Student: The target is an MmcQ-like protein from Micrococcales: MFTIEDAMTACAAFPATELSYPFGEDTPVFKVVGKVFAVLDAEQGPGRITLKADPEDAKALVSTFAEVIPGYHMNKKHWITVALPSATVPAEDLIRDSWELVVAGLPRHQRPQG

The starting nanobody is: QVQLQESGGGLVQPGGSLRLSCSASGSTSKIFSMGWYRQALGKQRELVANINVFDITDYIDSVKGRFTISRDNAKNMVYLQMNSLKPEDTAVYFCNAEVRSHFWDPDPENYWGQGTQVTVSS

This is the structural model for those sequences.
């Protein structure tokens, strides 16, 4: 069972990760080198996490998992929202994929080591 | 309670350029995104371009590569640079601001400007 707390821990563990609360305490935002890769809903009860995904993967995930919808108020082609807790969605892998996609978009000299 | 003031519309020949500006005032701290919609005569209002607080943009396909949305956070301004204008871009362009009480609000409030006419005509 992958929880919102597990998601917070996973997001925080990546190199160059910055945590902030631009919308208040209930909405943690994780960035890498100033670019968002995860937005969490930690307000009440079960959580949600919005992540960047490759467009083909995003489409497949939304069609495969009931817990996954297109990223609400984000570019729906490149973002997904995952309901947590989940036992079926590979959320830890999706968090890593989001971080990697964002890093791949950075100038090479700004990319974190590793 | 957000007020939006648009400027920059006008008459231009095909292939020309215009830059639309929108300033936001009032209770602007909860604005999640700002953008431009357009409504041609006899048609429904459609999204043209949107930019959110993360600088993530979205464009309708017909304007990609020709229109660029940008924002100036210090001035609460959003801009739409419109290049290579075509007659089918003729419409009233409305500035929009989406305000949420929290990020996950399923029913956010939308505020609209009065609209500015863009006419592309030979």
């Amino acid at each position: 069972m992958f929880t919102i707390e597990d998601a917070m821990t996973a997001c925080a563990a990546f190199p160059a990760t910055e945590l902030s609360y631009p919308f208040g305490e209930d909405t943690p935002v994780f960035k890498v080198v100033g670019k968002v890769f995860a937005v969490l809903d930690a307000e009440q009860g079960p959580g949600r996490i919005t992540l960047k995904a490759d467009p083909e993967d995003a489409k497949a995930l939304v069609s495969t998992f009931a817990e996954v919808i297109p990223g609400y108020h984000m570019n729906k082609k490149h973002w997904i929202t995952v309901a947590l807790p989940s036992a079926t969605v590979p959320a830890e892998d999706l968090i890593r994929d989001s971080w990697e996609l964002v890093v791949a978009g950075l100038p090479r000299h700004q990319r974190p080591q590793g | 309670q957000v007020q939006l003031q648009e400027s920059g519309g006008g008459l231009v020949q095909p292939g020309g350029s215009l830059r639309l500006s929108c300033s936001a005032s009032g209770s602007t701290s909860k604005i999640f995104s700002m953008g431009w919609y357009r409504q041609a005569l006899g048609k429904q209002r459609e999204l043209v371009a949107n930019i959110n607080v993360f600088d993530i943009t979205d464009y309708i396909d017909s304007v990609k590569g020709r229109f660029t949305i940008s924002r100036d956070n210090a001035k609460n301004m959003v801009y739409l640079q419109m290049n290579s204008l075509k007659p089918e871009d003729t419409a009233v362009y409305f500035c929009n601001a989406e305000v949420r009480s929290h990020f996950w609000d399923p029913d956010p409030e939308n505020y609209w400007g009065q609209g500015t006419q863009v006419t592309v005509s030979s």

Tutor: Every structure and binding change here comes from a model's prediction, not from measurement.

Student: The first round is D58Q, numbering sequentially along each chain. The binder's Asp58, in CDR2, only grazes target Asn75. Which way would binding move?

Tutor: Downward, the model predicts, and it finds no reliable pose. So faint a contact doesn't explain the drop. The starting design remains the baseline.

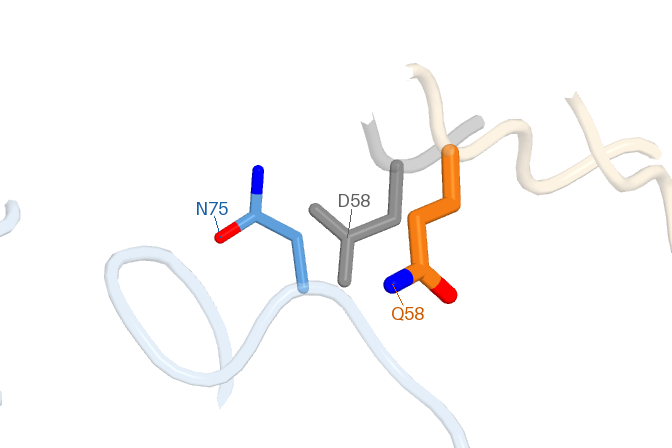
D58Q near target Asn75, with the old side chain gray, the new one orange and target residues blue. Only one of the repeated predictions is pictured each time, with dashes for its possible hydrogen bonds; a bond that most other predictions lack is treated as absent in the text.

Student: Phe32, in the binder's CDR1, rests against target Phe23 and His73. Is F32A bad news?

Tutor: Neither good nor bad: predicted binding is about the same. Alanine makes no lasting contact, so the ring seems dispensable in this design. The baseline stays.

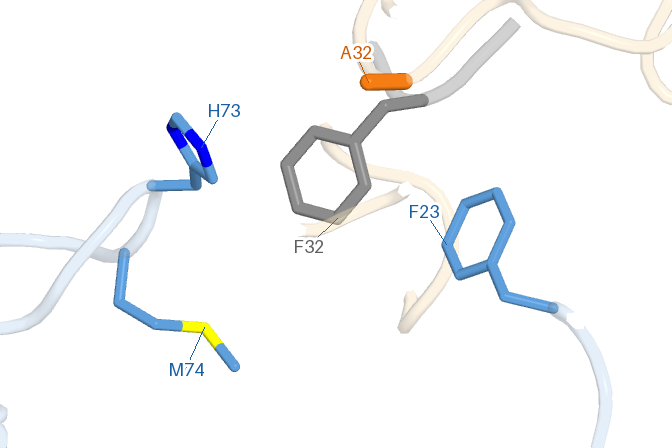
F32A with target Phe23, His73 and Met74.

Student: The binder's Asp105, in CDR3, brushes target Tyr72 and His73. If I introduce D105E, does binding go down?

Tutor: No, it holds steady in the model. Glu105 makes a backbone hydrogen bond with His73, and binder Ile56 gains contact with target Val36, but neither brings a clear benefit. We keep aspartate.

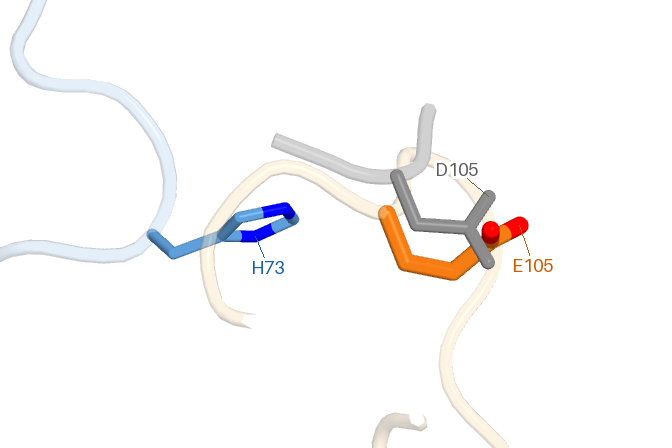
D105E beside target His73.

Student: Arg100, in CDR3, lies against target His73 and hydrogen-bonds to it. Would R100N be preferred over the baseline?

Tutor: Yes, it is predicted to bind better and becomes the baseline. Asn100 only skims Tyr72 and His73, but binder Asn52 gains a hydrogen bond to the His73 backbone. Removing the long, charged side chain may let that target loop settle against the binder.

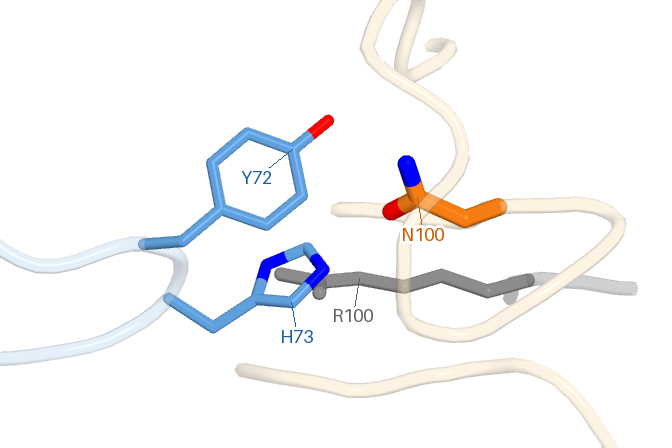
R100N with target Tyr72 and His73.

Student: Next, D58T with F103Y. Asp58 now touches and hydrogen-bonds to target Asn75. Phe103, in CDR3, meets target Phe23, Thr27, Val39 and His73, with a backbone hydrogen bond to His73. How would you describe the impact?

Tutor: Positive, by prediction, so both join the baseline. Thr58 still touches Asn75 without the hydrogen bond, and Tyr103 keeps the same contacts as phenylalanine. That doesn't explain the gain, and neither substitution can be credited alone.

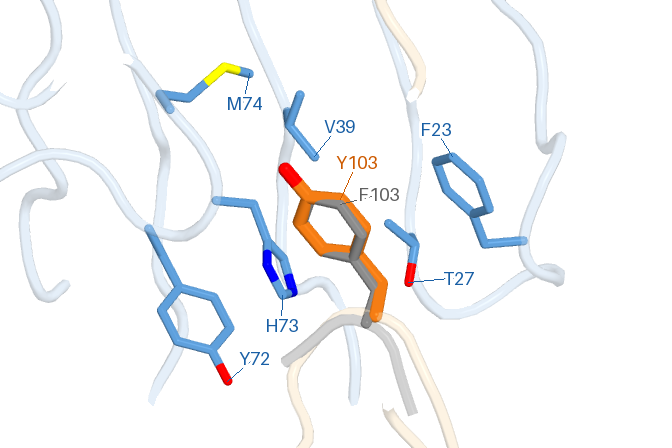
F103Y among target Phe23, Thr27, Val39, Tyr72, His73 and Met74.

Student: His102, in CDR3, has no consistent contact with the target. If the baseline acquires H102Y, where does binding go?

Tutor: Sharply downward, the model says, with no dependable pose. The contacts offer no reason, though the larger ring might disturb the loop carrying binder Tyr103 and Trp104. Histidine stays.

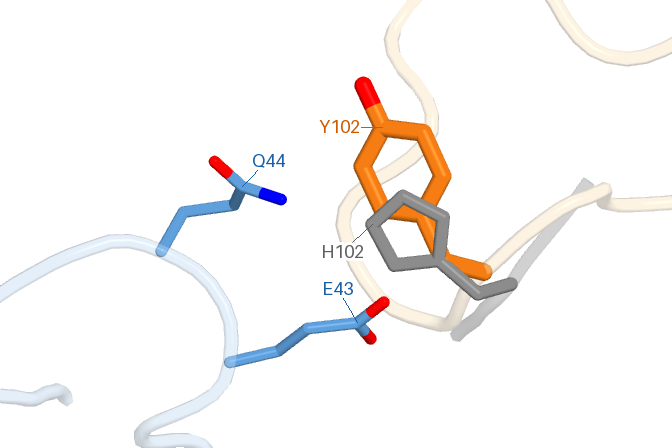
H102Y near target Glu43 and Gln44.

Student: The binder's Glu98, in CDR3, hydrogen-bonds to target His73. Is E98L bad news?

Tutor: Yes, very bad news for predicted binding, and the pose becomes uncertain. Leucine cannot offer a side-chain hydrogen bond, so this spot may need a polar group. We keep glutamate.

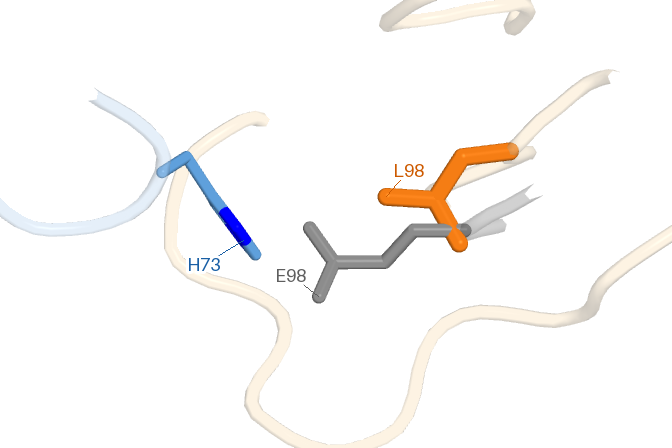
E98L beside target His73.

Student: Asn52, in CDR2, has that hydrogen bond to the target's His73 backbone. Does binding fall with N52G?

Tutor: Yes, it drops steeply in the prediction, so we keep asparagine. Gly52 has no stable contact, and binder Trp104 loses touch with target Thr27. The amide probably helps position the binder, and glycine may also loosen CDR2.

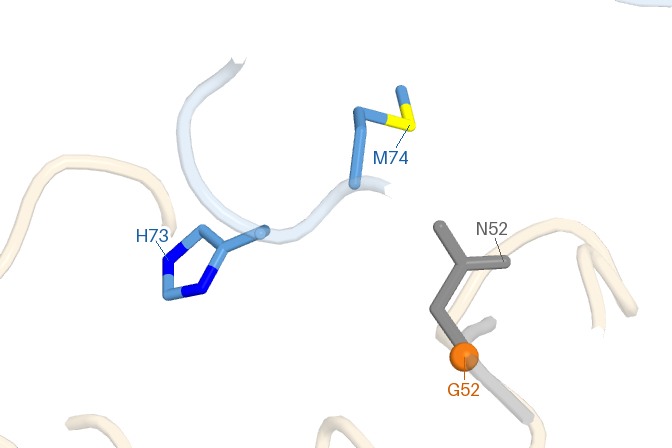
N52G with target His73 and Met74.

Student: In CDR2, Phe54 nestles among target Phe23, Val29, Val36, Val39 and Met74, while Ile56 touches Met74 and Trp79. Would F54L with I56L be preferred?

Tutor: No, the baseline is predicted to bind far better, and the variant has no convincing pose. Both leucines are hydrophobic, which suggests that shape matters on this patch, though we can't divide the blame.

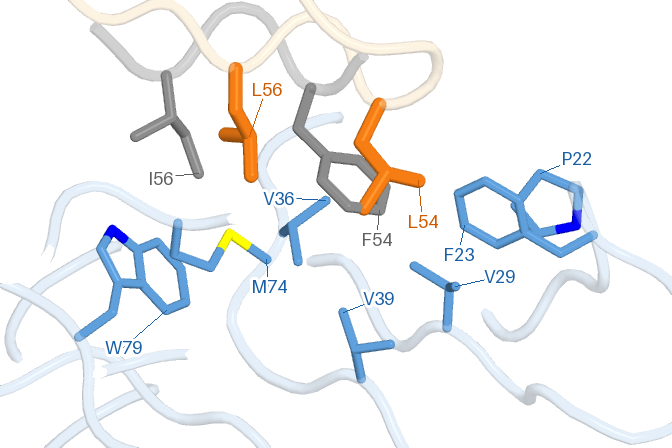
F54L and I56L with target Pro22, Phe23, Val29, Val36, Val39, Met74 and Trp79.

Student: Ser33, in CDR1, makes no persistent contact with the target. What is the impact of S33M?

Tutor: Positive, according to the model, and it enters the baseline. Met33 lies against target His73. Its long, flexible side chain probably covers ring surface that serine cannot reach.

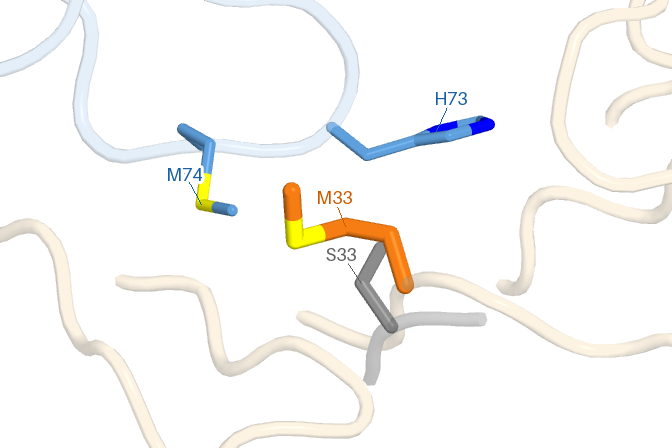
S33M with target His73 and Met74.

Student: Suppose the baseline acquires F32R and T57G. Phe32 touches target Phe23 and His73, and Thr57, in CDR2, makes a backbone hydrogen bond with target Asn75. Which way does binding move?

Tutor: Far downward in the prediction, so neither is kept. Arg32 retains only His73, Gly57 preserves the backbone bond, and binder Trp104 loses target Thr27. A charge near Phe23 or a floppier CDR2 could be responsible.

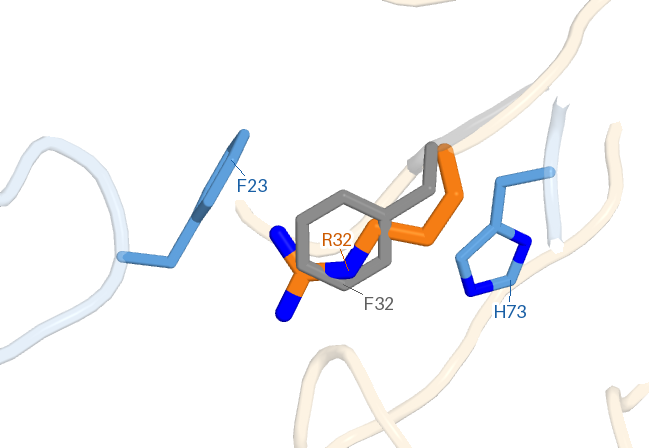
F32R with target Phe23 and His73.

Student: Is F32I with P106E bad news? Phe32 has those same partners, and Pro106, in CDR3, just grazes target Tyr72.

Tutor: Yes, predicted binding is much worse, with no trustworthy pose, and the baseline stands. Proline may brace CDR3, or branched isoleucine may fit badly; the pair can't tell us which.

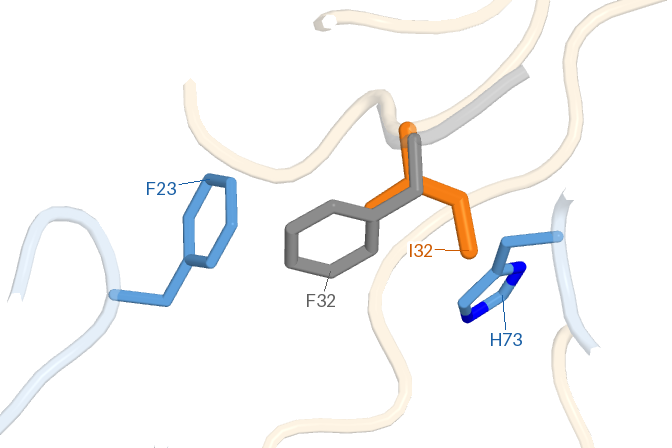
F32I laid onto the baseline's pose, with target Phe23 and His73.

Student: Now F32I with Y103S. Tyr103 sits against target Phe23, Thr27, Val39 and His73, with its backbone bond to His73. Does binding go down?

Tutor: Yes, heavily in the model, which settles on no pose. The pair removes both rings from around Phe23 and His73, plausibly leaving a gap, but neither substitution is isolated. Both are discarded.

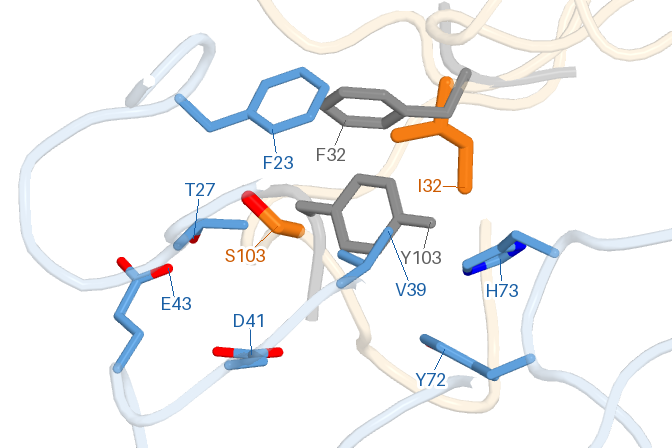
Y103S and F32I with target Phe23, Thr27, Val39, Asp41, Glu43, Tyr72 and His73.

Student: The binder's Ile56 leans on target Met74 and Trp79. Would I56G engage the target better?

Tutor: No, the baseline is expected to bind much better, and the variant can't be placed reliably. Glycine removes the hydrophobic side chain and frees the backbone, and either could be costly.

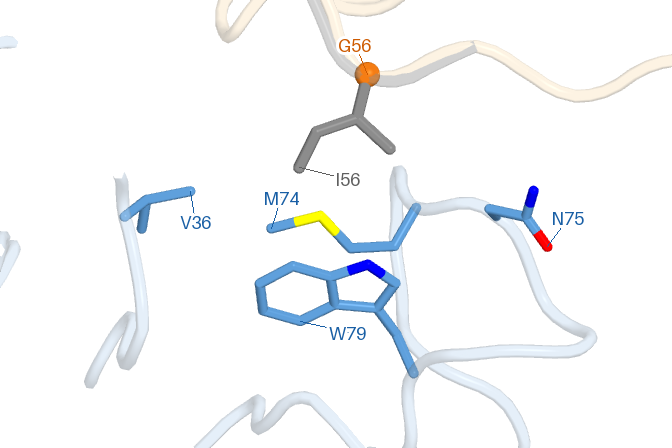
I56G laid onto the baseline's pose, with target Val36, Met74, Asn75 and Trp79.

Student: What about the impact of F54L with D105R? Phe54 fills its hydrophobic patch, and Asp105 now has a backbone hydrogen bond with target Tyr72.

Tutor: Strongly negative, by prediction, so the baseline stays. Leu54 keeps target Phe23, Val29 and Val36 but loses Val39 and Met74, while Arg105 keeps the backbone bond. Leucine may underfill the patch, which fits the earlier F54L pair, though the charge reversal could also contribute.

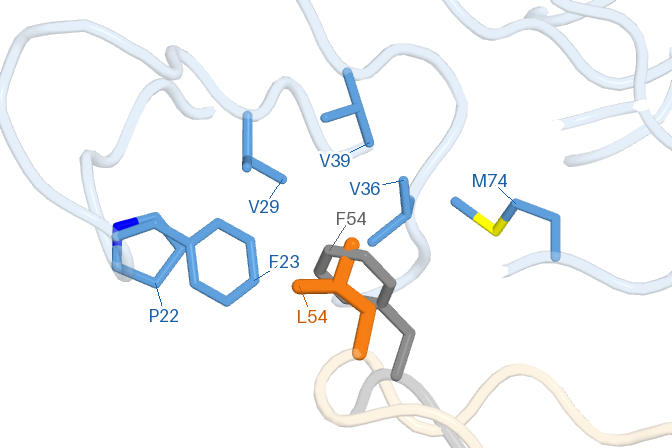
F54L with target Pro22, Phe23, Val29, Val36, Val39 and Met74.

Student: The binder's Asn100 now hydrogen-bonds to target Tyr72. With N100Q, which way would binding move?

Tutor: Downward, the model predicts, so asparagine stays. Gln100 hydrogen-bonds to both Tyr72 and His73, yet binder Phe32 loses contact with His73. Like arginine, glutamine may be too long here. An extra hydrogen bond is no guarantee of improvement.

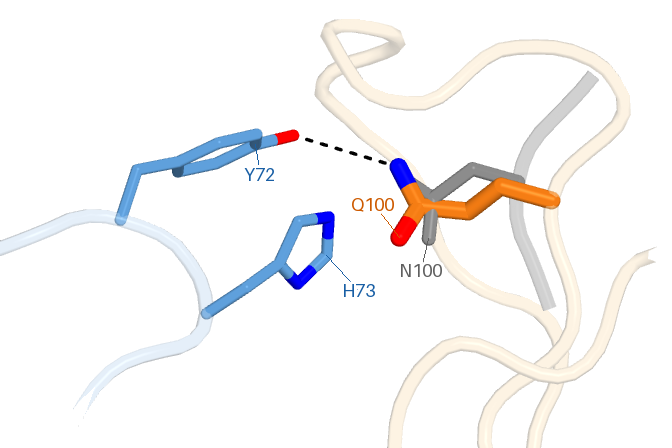
N100Q with target Tyr72 and His73.

Student: Trp104, in CDR3, contacts target Thr27, Val39, Leu40, Asp41, Arg48, Tyr72 and Thr81, and hydrogen-bonds to the Leu40 backbone. Is W104R bad news?

Tutor: Yes, predicted binding is far worse, with no credible pose. Arginine might pair with Asp41, but it lacks the broad indole surface and would put a positive charge near Arg48. Tryptophan stays.

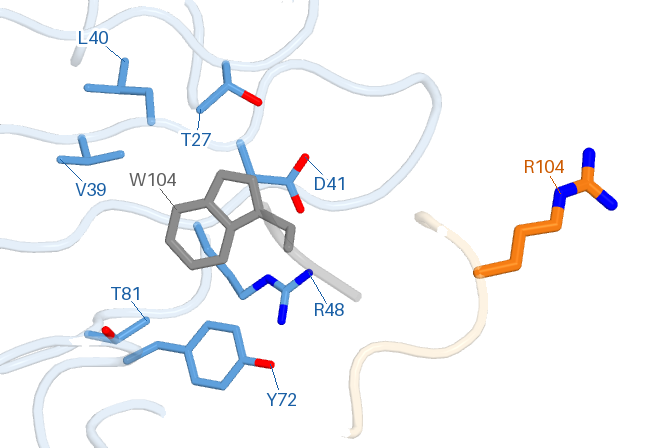
W104R laid onto the baseline's pose, with target Thr27, Val39, Leu40, Asp41, Arg48, Tyr72 and Thr81.

Student: Tyr103 still bridges target Phe23, Thr27, Val39 and His73. If I introduce Y103G, does binding go down?

Tutor: Yes, the computed drop is large, and we keep tyrosine. Gly103 only brushes target Thr27 and Glu43. Binder Trp104 trades its Leu40 and Arg48 contacts, including the hydrogen bond, for Phe23 and His73, while binder Glu98 regains a bond to His73. Tryptophan seems to slide into the vacancy, so the ring at 103 probably also holds its neighbor in place.

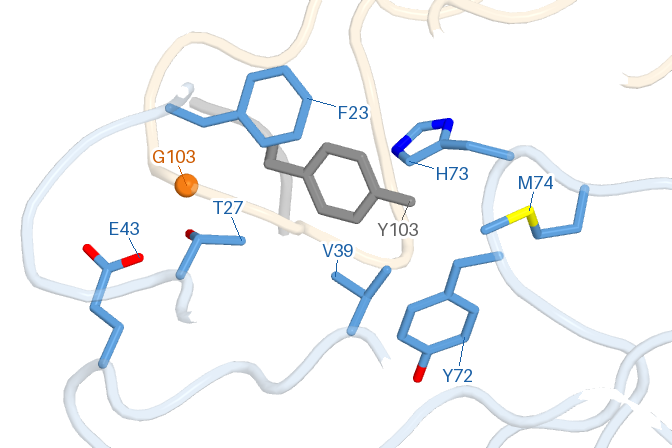
Y103G with target Phe23, Thr27, Val39, Glu43, Tyr72, His73 and Met74.

Student: Binder Phe32 lies against target Phe23 and His73. Would F32W be preferred?

Tutor: No, the baseline is predicted to bind far better. Trp32 touches the same partners, so the contacts don't explain it. Since alanine was tolerated in the starting design, excess bulk is a plausible cause.

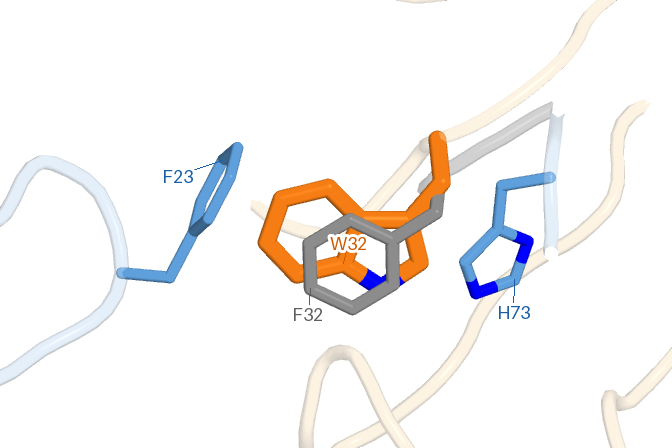
F32W with target Phe23 and His73.

Student: Which design is best overall?

Tutor: The one carrying S33M, D58T, R100N and F103Y. It has a confidently modelled interface and is predicted to bind far better than the start: QVQLQESGGGLVQPGGSLRLSCSASGSTSKIFMMGWYRQALGKQRELVANINVFDITTYIDSVKGRFTISRDNAKNMVYLQMNSLKPEDTAVYFCNAEVNSHYWDPDPENYWGQGTQVTVSS

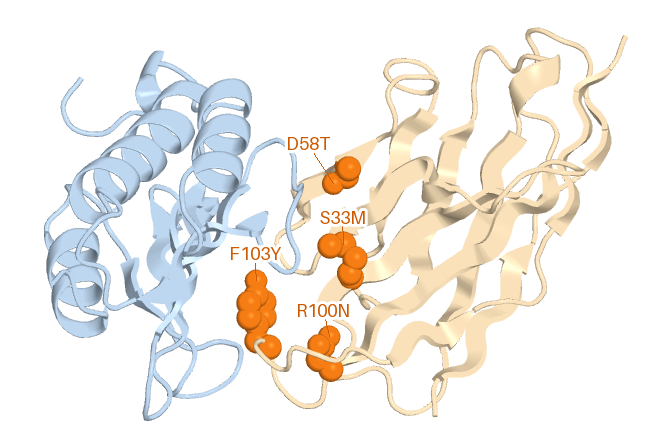
The final complex, with the target pale blue, the binder pale orange and side chains that differ from the start as orange spheres.

Student: What does this target want from a binder?

Tutor: The predictions favor large hydrophobic side chains across its strands and neighboring loops. Binder Trp104 spans the region around target Val39, Leu40 and Arg48, with an aromatic ring at 103 beside it. Phe54 fills the patch between target Phe23 and Met74, and Ile56 covers Met74 and Trp79, although only paired substitutions support the choice at 54.

Along the target loop from Tyr72 to Asn75, they favor short polar side chains at binder positions 52 and 100, methionine at 33 against His73, and keeping Glu98. Thr58 and Tyr103 are favored as a pair.

They argue against glycine at 52, 56 or 103, arginine at 104, longer side chains at 100, glutamine at 58 and leucine at 98. They also warn against larger rings at 32 or 102, even though His102 has no steady hold on the target.